Client: The target is a Rieske (2Fe-2S) protein from Actinomycetota.

Target sequence: MGRLMPVESESTGGEGTGLTSVDLGPADLADGELREATAAGLSLVVARTGDNYVAFETWCTHDECPLSDGWLEGEAIRCACHGALFSLVDGSALEGPAIDPIAVVTASVTTDRRVVADLSTLRS

Starting minibinder: SEYYLRRMVERYLRGEISREELREVLERVLYERFGIYNSEEFYDPIIEKLRNRRFRERWIRRVA

The two are predicted to dock like this:
């Protein structure tokens, strides 16, 4: 129960189609670019760091500020509201004021150039 | 207050105060309201982003 969030209807019924991967749109971001995405009822940010794509929850854990308004600093995301910094490797809060980590979602790029995320790694 | 911050951002956008003057306002607001100290490098991206209306409205509401 603690590993998979609802995807569709009830907690076990609809999301139970076995789908753990979701499409987050085309893999066409420039290095350092961010894009908002919604998947399985979750608000996410898709970012490109070098040749890799990562996805993470939209909301800063200090104050509900959208991380989509921030910017990348290496493999970290800087929140624009109060300057919290989070690792995109494991979601940890690197610089305050945030203390709690953000959820980072495992992402990859398909041969069809789509960013897909594995929601089984995300706690709801 | 949100009114004061919004007014100062608007003055900057109209050219009535300098970029440096706006940065000092932002630094003060964040420090006085939240005890937060950020480097000058944090404020440069913010000031550029404040030219975009959607970002400006969201940001001011959240930090003021």
């Amino acid at each position: 129960m603690g590993r998979l969030m609802p995807v569709e209807s009830e907690s076990t019924g609809g999301e139970g189609t076995g789908l753990t991967s979701v499409d987050l749109g085309p893999a066409d971001l420039a290095d350092g670019e961010l894009r908002e995405a919604t998947a399985a009822g979750l608000s996410l940010v898709v970012a490109r760091t070098g040749d890799n794509y990562v996805a993470f929850e939209t909301w800063c854990t200090h104050d509900e500020c959208p991380l989509s308004d921030g910017w990348l600093e290496g493999e970290a995301i800087r929140c624009a509201c109060h300057g919290a910094l989070f690792s995109l490797v494991d979601g940890s809060a690197l610089e305050g004021p945030a203390i709690d980590p953000i959820a980072v979602v495992t992402a990859s790029v398909t041969t069809d150039r789509r960013v897909v995320a594995d929601l089984s790694t995300l706690r709801s | 207050s949100e009114y004061y911050l919004r007014r100062m951002v608007e003055r900057y956008l109209r050219g009535e105060i300098s970029r440096e003057e706006l940065r000092e306002v932002l630094e003060r607001v964040l420090y006085e309201r939240f005890g937060i100290y950020n480097s000058e490098e944090f404020y440069d991206p913010i000031i550029e982003k404040l030219r975009n209306r959607r970002f400006r409205e969201r940001w001011i509401r959240r930090v003021a």

Consultant: All the structures and outcomes here come from computational predictions of the interface, not from measurements.

Client: What happens with N38→Y + P45→Y in the binder?

Consultant: Predicted binding is greatly reduced. In the starting design, N38 hydrogen-bonds from a loop to the backbone of target H82, and P45 in helix 3 rests against target W71. The mutant cannot be placed reliably on the target, so what the bulkier tyrosines touch is unknown. The starting design remains our baseline.

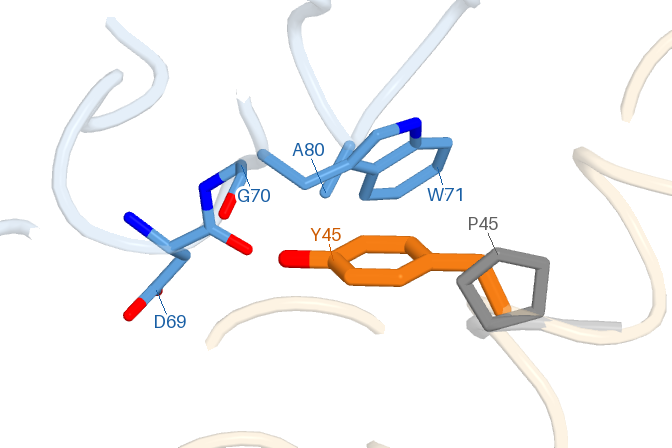
P45→Y is overlaid on the earlier pose near target G70 and W71, with the old side chain gray, the new one orange and target residues blue. Each close-up shows one of several predicted models, with close polar atoms joined by dashes; a bond that most other predictions lack is treated as absent in the text.

Client: What about I46→V + R62→N?

Consultant: The modelled interface improves, making this the baseline. In helix 3, the smaller V46 keeps isoleucine's contact with target W71 but gives up A80. In helix 4, N62 still lies against target C65 and C81, without arginine's reach to P66. Shorter side chains may fit more comfortably, though the contacts alone don't explain the gain.

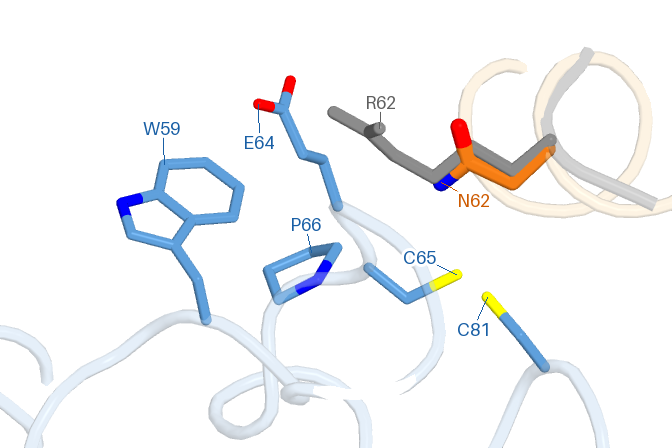
R62→N is shown beside target C65, P66 and C81.

Client: And W59→L + V63→R?

Consultant: That is computed to be strongly unfavorable. Binder W59 sits against target A80 and hydrogen-bonds to its backbone, while V63 meets target C81. The mutant's position is uncertain, but leucine's side chain cannot make that bond, and arginine brings length and charge where a small nonpolar group sat. Either could be responsible.

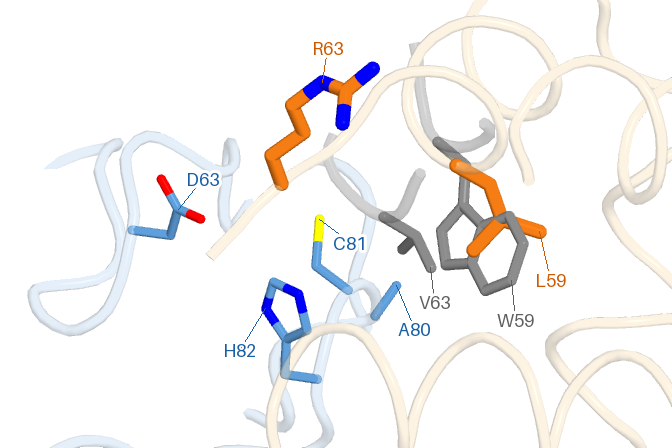
W59→L + V63→R is overlaid on the earlier pose near target A80, C81 and H82.

Client: How does N38→E + E40→P fare?

Consultant: The predicted effect is negative. The hydrogen bond from N38 to the target's H82 backbone disappears, and E38 only grazes R78, H82 and G83. Glutamate lacks asparagine's side-chain donor, which may be why. Binder position 40 has no persistent target contact either way, though proline could affect helix 3.

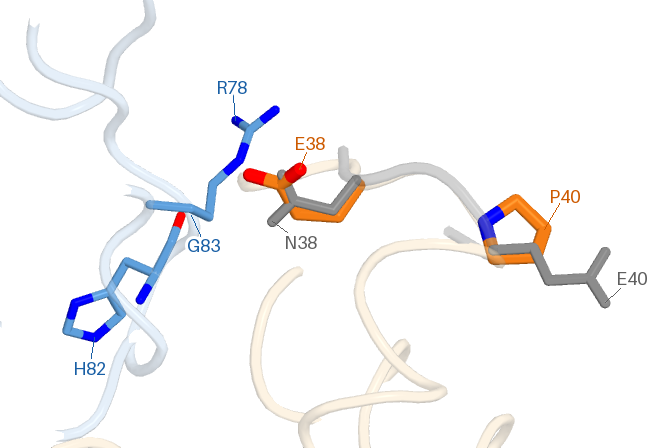
N38→E + E40→P appears with target R78, H82 and G83.

Client: What does F55→W + R58→W do?

Consultant: This mutant is predicted to bind far more weakly. In the baseline's helix 4, F55 lies against target D69 and A80, and R58 forms a salt bridge with D69. No dependable arrangement emerges for the mutant. Tryptophan cannot supply the positive charge, and two large rings may also crowd this patch.

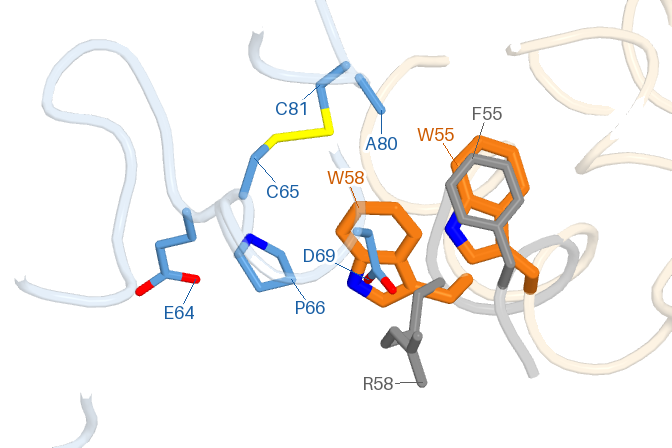
F55→W + R58→W is shown near target P66, D69 and A80.

Client: How about I36→V + F55→L?

Consultant: The modelled interface deteriorates sharply. The binder's loop residue I36 touches target H82 and P97, whereas valine reaches only P97. L55 loses target A80 and just brushes D69. Binder K49 gains contacts with target D69 and the G70 backbone, and R58 gains a salt bridge to target E36, but these apparently cannot replace the lost packing.

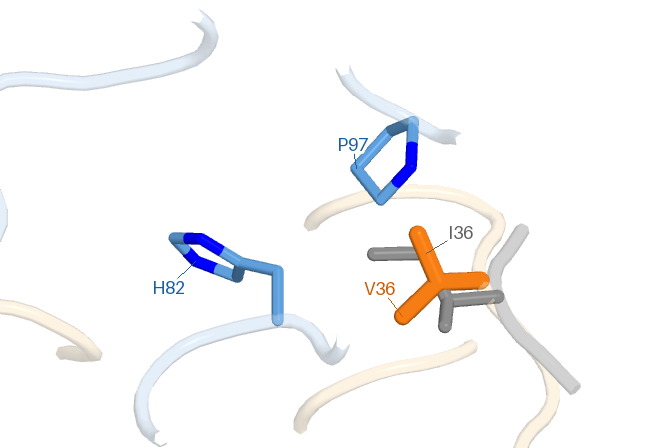
I36→V is shown beside target H82 and P97.

Client: What comes of F34→L + N62→V?

Consultant: Predicted binding is reduced. L34 in helix 2 still meets target H82, and V62 keeps target C65 and C81. Elsewhere, binder R58 gains target P66, but I36 loses its contact with target H82 and N38 loses its hydrogen bond there. The cost may therefore be indirect, through the binder's loop.

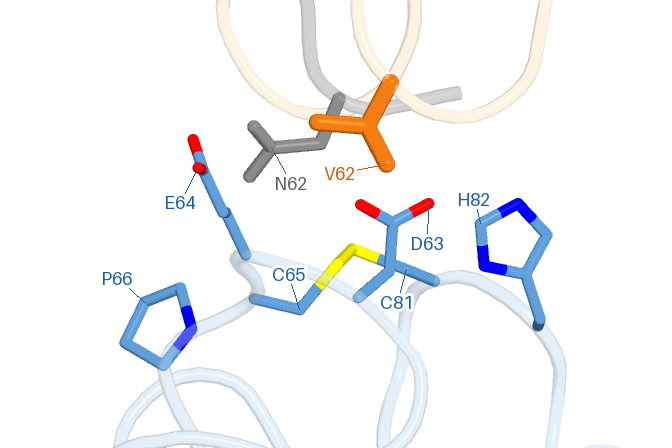
N62→V appears with target C65, P66 and C81.

Client: And F34→I + F42→Y?

Consultant: The predicted effect is strongly negative. Binder F34 leans on target H82, while F42 in helix 3 nestles among target W71, R78, A80 and G83. The mutant has no trustworthy placement. Tyrosine's hydroxyl may not fit that site, or branched isoleucine may suit helix 2 poorly.

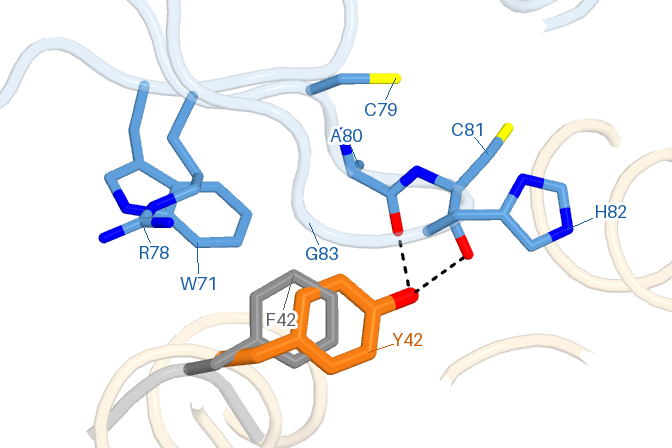
F42→Y is shown among target W71, R78, A80 and G83.

Client: What about F34→Y + P45→K?

Consultant: This pair is computed to be favorable and becomes the baseline. Y34 keeps a ring against target H82, and K45 lies against target W71 as proline did. The partners are unchanged, so they don't explain the gain. Lysine may suit the helix or the tryptophan ring better, but neither mutation can be credited alone.

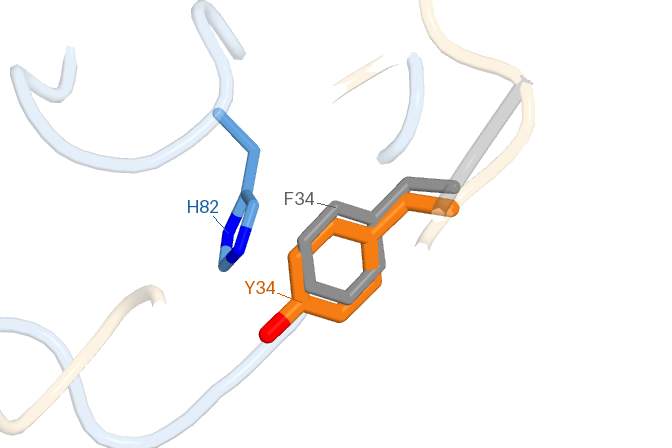
F34→Y is shown beside target H82.

Client: What happens with F42→M + K49→E?

Consultant: Predicted binding falls steeply. Besides removing the F42 ring, this reverses the charge of K49 in helix 3, which touches target W71 and hydrogen-bonds to the D69 backbone. The new contacts cannot be assigned with confidence, but glutamate cannot donate that bond and may be repelled by the acidic D69.

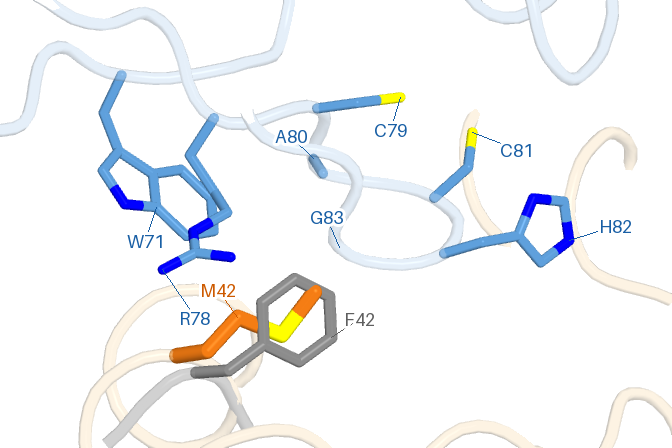
F42→M appears among target W71, R78, A80 and G83.

Client: And L30→F + F42→M?

Consultant: The mutant is predicted to bind more weakly. In helix 2, L30 only skims target C81 and H82, whereas F30 settles against H82. M42 keeps target W71 and A80 but loses R78 and G83. A flexible chain seems to cover this patch less fully than a flat ring, and the added contact at position 30 doesn't offset the loss.

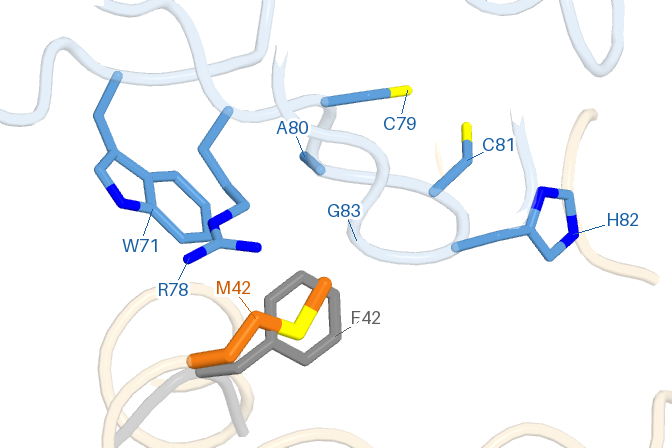
F42→M is shown with target W71, R78, A80 and G83.

Client: How does F42→L + F55→M do?

Consultant: It is computed to be highly unfavorable. Both binder phenylalanines touch target A80, with F42 also reaching W71, R78 and G83, and F55 reaching D69. Where the mutant sits is unclear, but replacing both rings plausibly removes too much fitted surface.

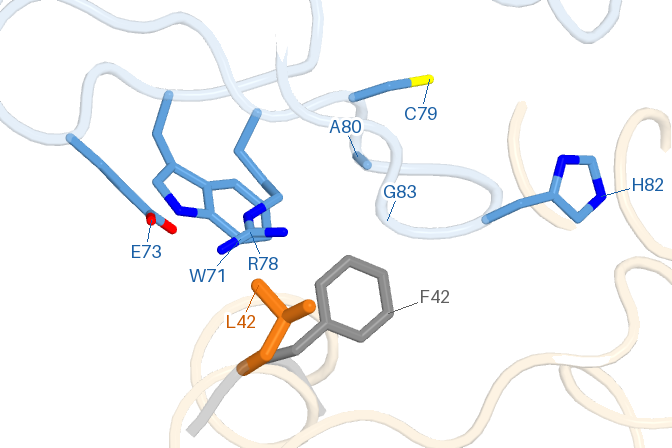
F42→L is overlaid on the earlier pose near target W71, R78 and A80.

Client: What about Y34→T + F55→H?

Consultant: The modelled interface deteriorates. T34 keeps target H82 and adds P97, but H55 loses target A80 and scarcely reaches D69. Binder R33 gains a salt bridge to target D63 and contact with H82, I36 trades target H82 for G96, and N62 loses target C65 and C81. This suggests a shift toward helix 2 at the expense of helix 4.

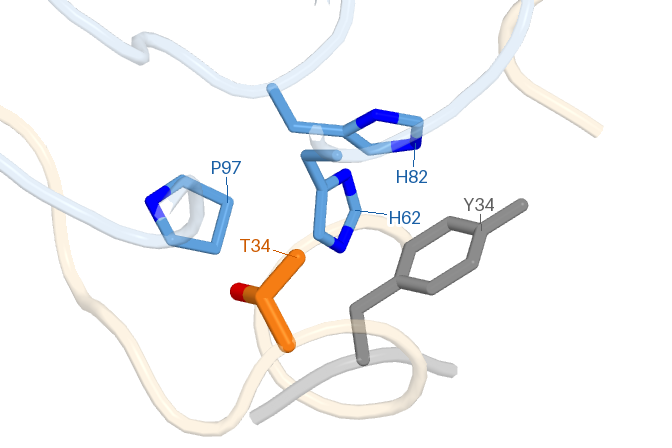
Y34→T appears with target H62, H82 and P97.

Client: What does V46→E + F55→M give?

Consultant: Predicted binding is much reduced. In the baseline, V46 rests on target W71, and F55 on target D69 and A80. The mutant's geometry is too uncertain to read. Putting a carboxylate against tryptophan may be costly, as may losing the F55 ring, and this pair cannot separate the two.

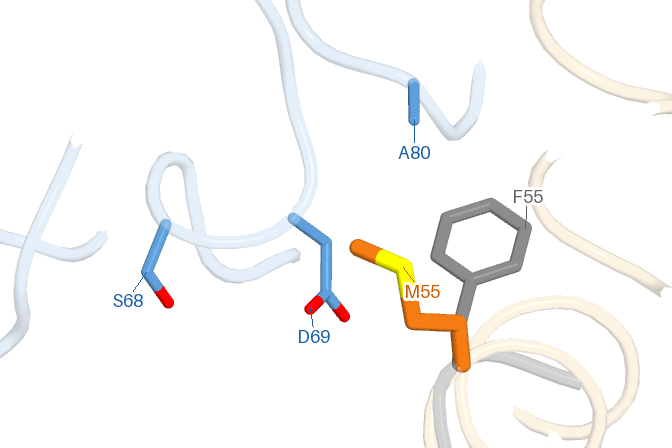
F55→M is overlaid on the earlier pose near target S68, D69 and A80.

Client: And L30→M + Y34→H?

Consultant: This mutant is predicted to bind more tightly and takes over as the baseline. M30 packs against target H82, where leucine made only glancing contact with C81 and H82. H34 maintains tyrosine's contact with that same histidine. Methionine's flexible reach may help enclose it, although the two mutations could share the credit.

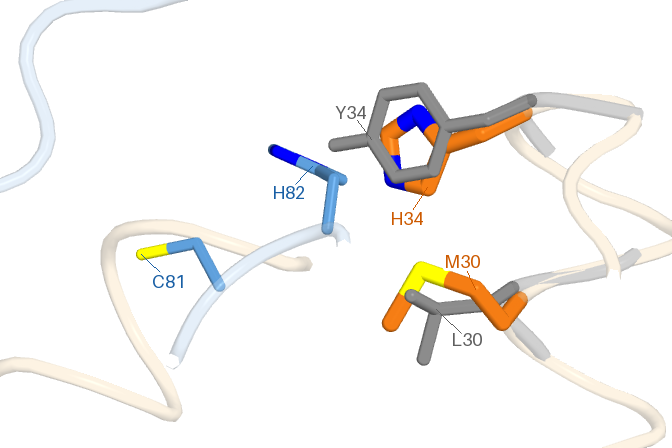
L30→M + Y34→H is shown beside target C81 and H82.

Client: How about M30→L + R58→Q?

Consultant: The predicted effect is negative. Returning to leucine loosens the contact with target H82. Neutral Q58 touches target P66 but gives up arginine's salt bridge to D69. Both losses plausibly matter, and a new contact between binder W59 and target C81 does not make up for them.

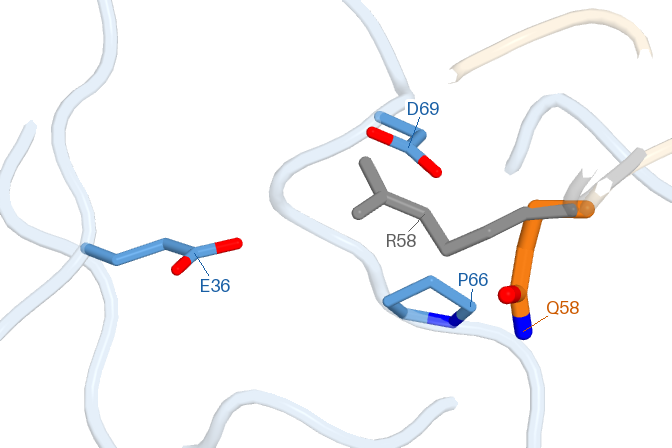
R58→Q appears with target E36, P66 and D69.

Client: What happens with F42→L + R54→V?

Consultant: The modelled interface deteriorates severely. L42 retains target W71 and R78 but loses A80 and G83. In helix 4, the baseline's R54 forms a salt bridge with target E36, while valine finds no lasting partner. Binder W59 gains target C81, but the lost packing and charge pairing probably outweigh that.

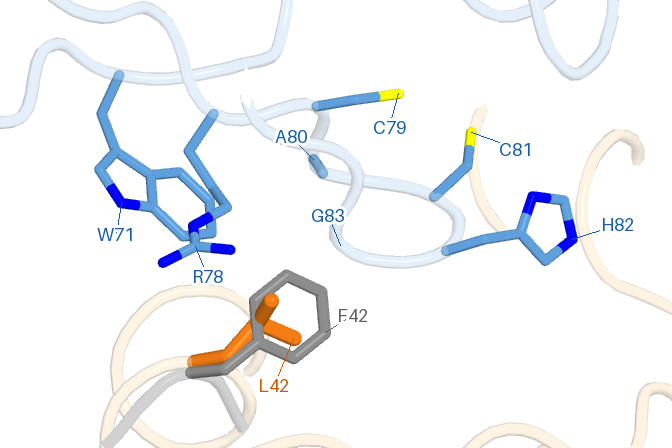
F42→L is shown among target W71, R78, A80 and G83.

Client: Which design comes out best overall?

Consultant: The one carrying L30→M + F34→H + P45→K + I46→V + R62→N relative to the start. Its predicted binding is greatly improved, and its interface is modelled with confidence.

Final sequence: SEYYLRRMVERYLRGEISREELREVLERVMYERHGIYNSEEFYDKVIEKLRNRRFRERWIRNVA

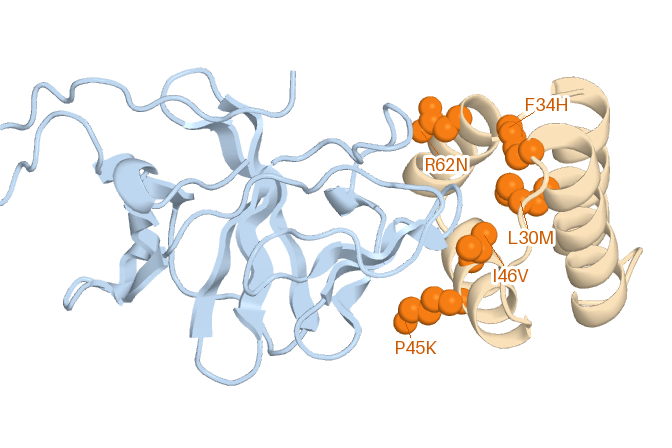
The whole final complex shows the target in pale blue and the binder in pale orange, with side chains that differ from the start as orange spheres.

Client: So what does this target want from a binder?

Consultant: The predictions favor aromatic packing around target A80. That means phenylalanine at binder position 42, also spanning target W71, R78 and G83, phenylalanine at 55, and tryptophan at 59 with its backbone hydrogen bond. Around target H82, they favor binder M30, H34 and I36, with N38 bonding to the backbone. Target W71 is covered by binder K45, V46 and K49, and compact N62 and V63 sit against target C81.

They also favor positive side chains facing the target's acidic residues: binder R54 with E36, R58 with D69, and K49 at the D69 backbone.

The changes to avoid are replacing F42, F55 or W59, removing those positive charges, loosening the loop's hold on target H82, and putting glutamate at binder positions 38, 46 or 49. Because the mutations come in pairs, each single-position preference is an inference.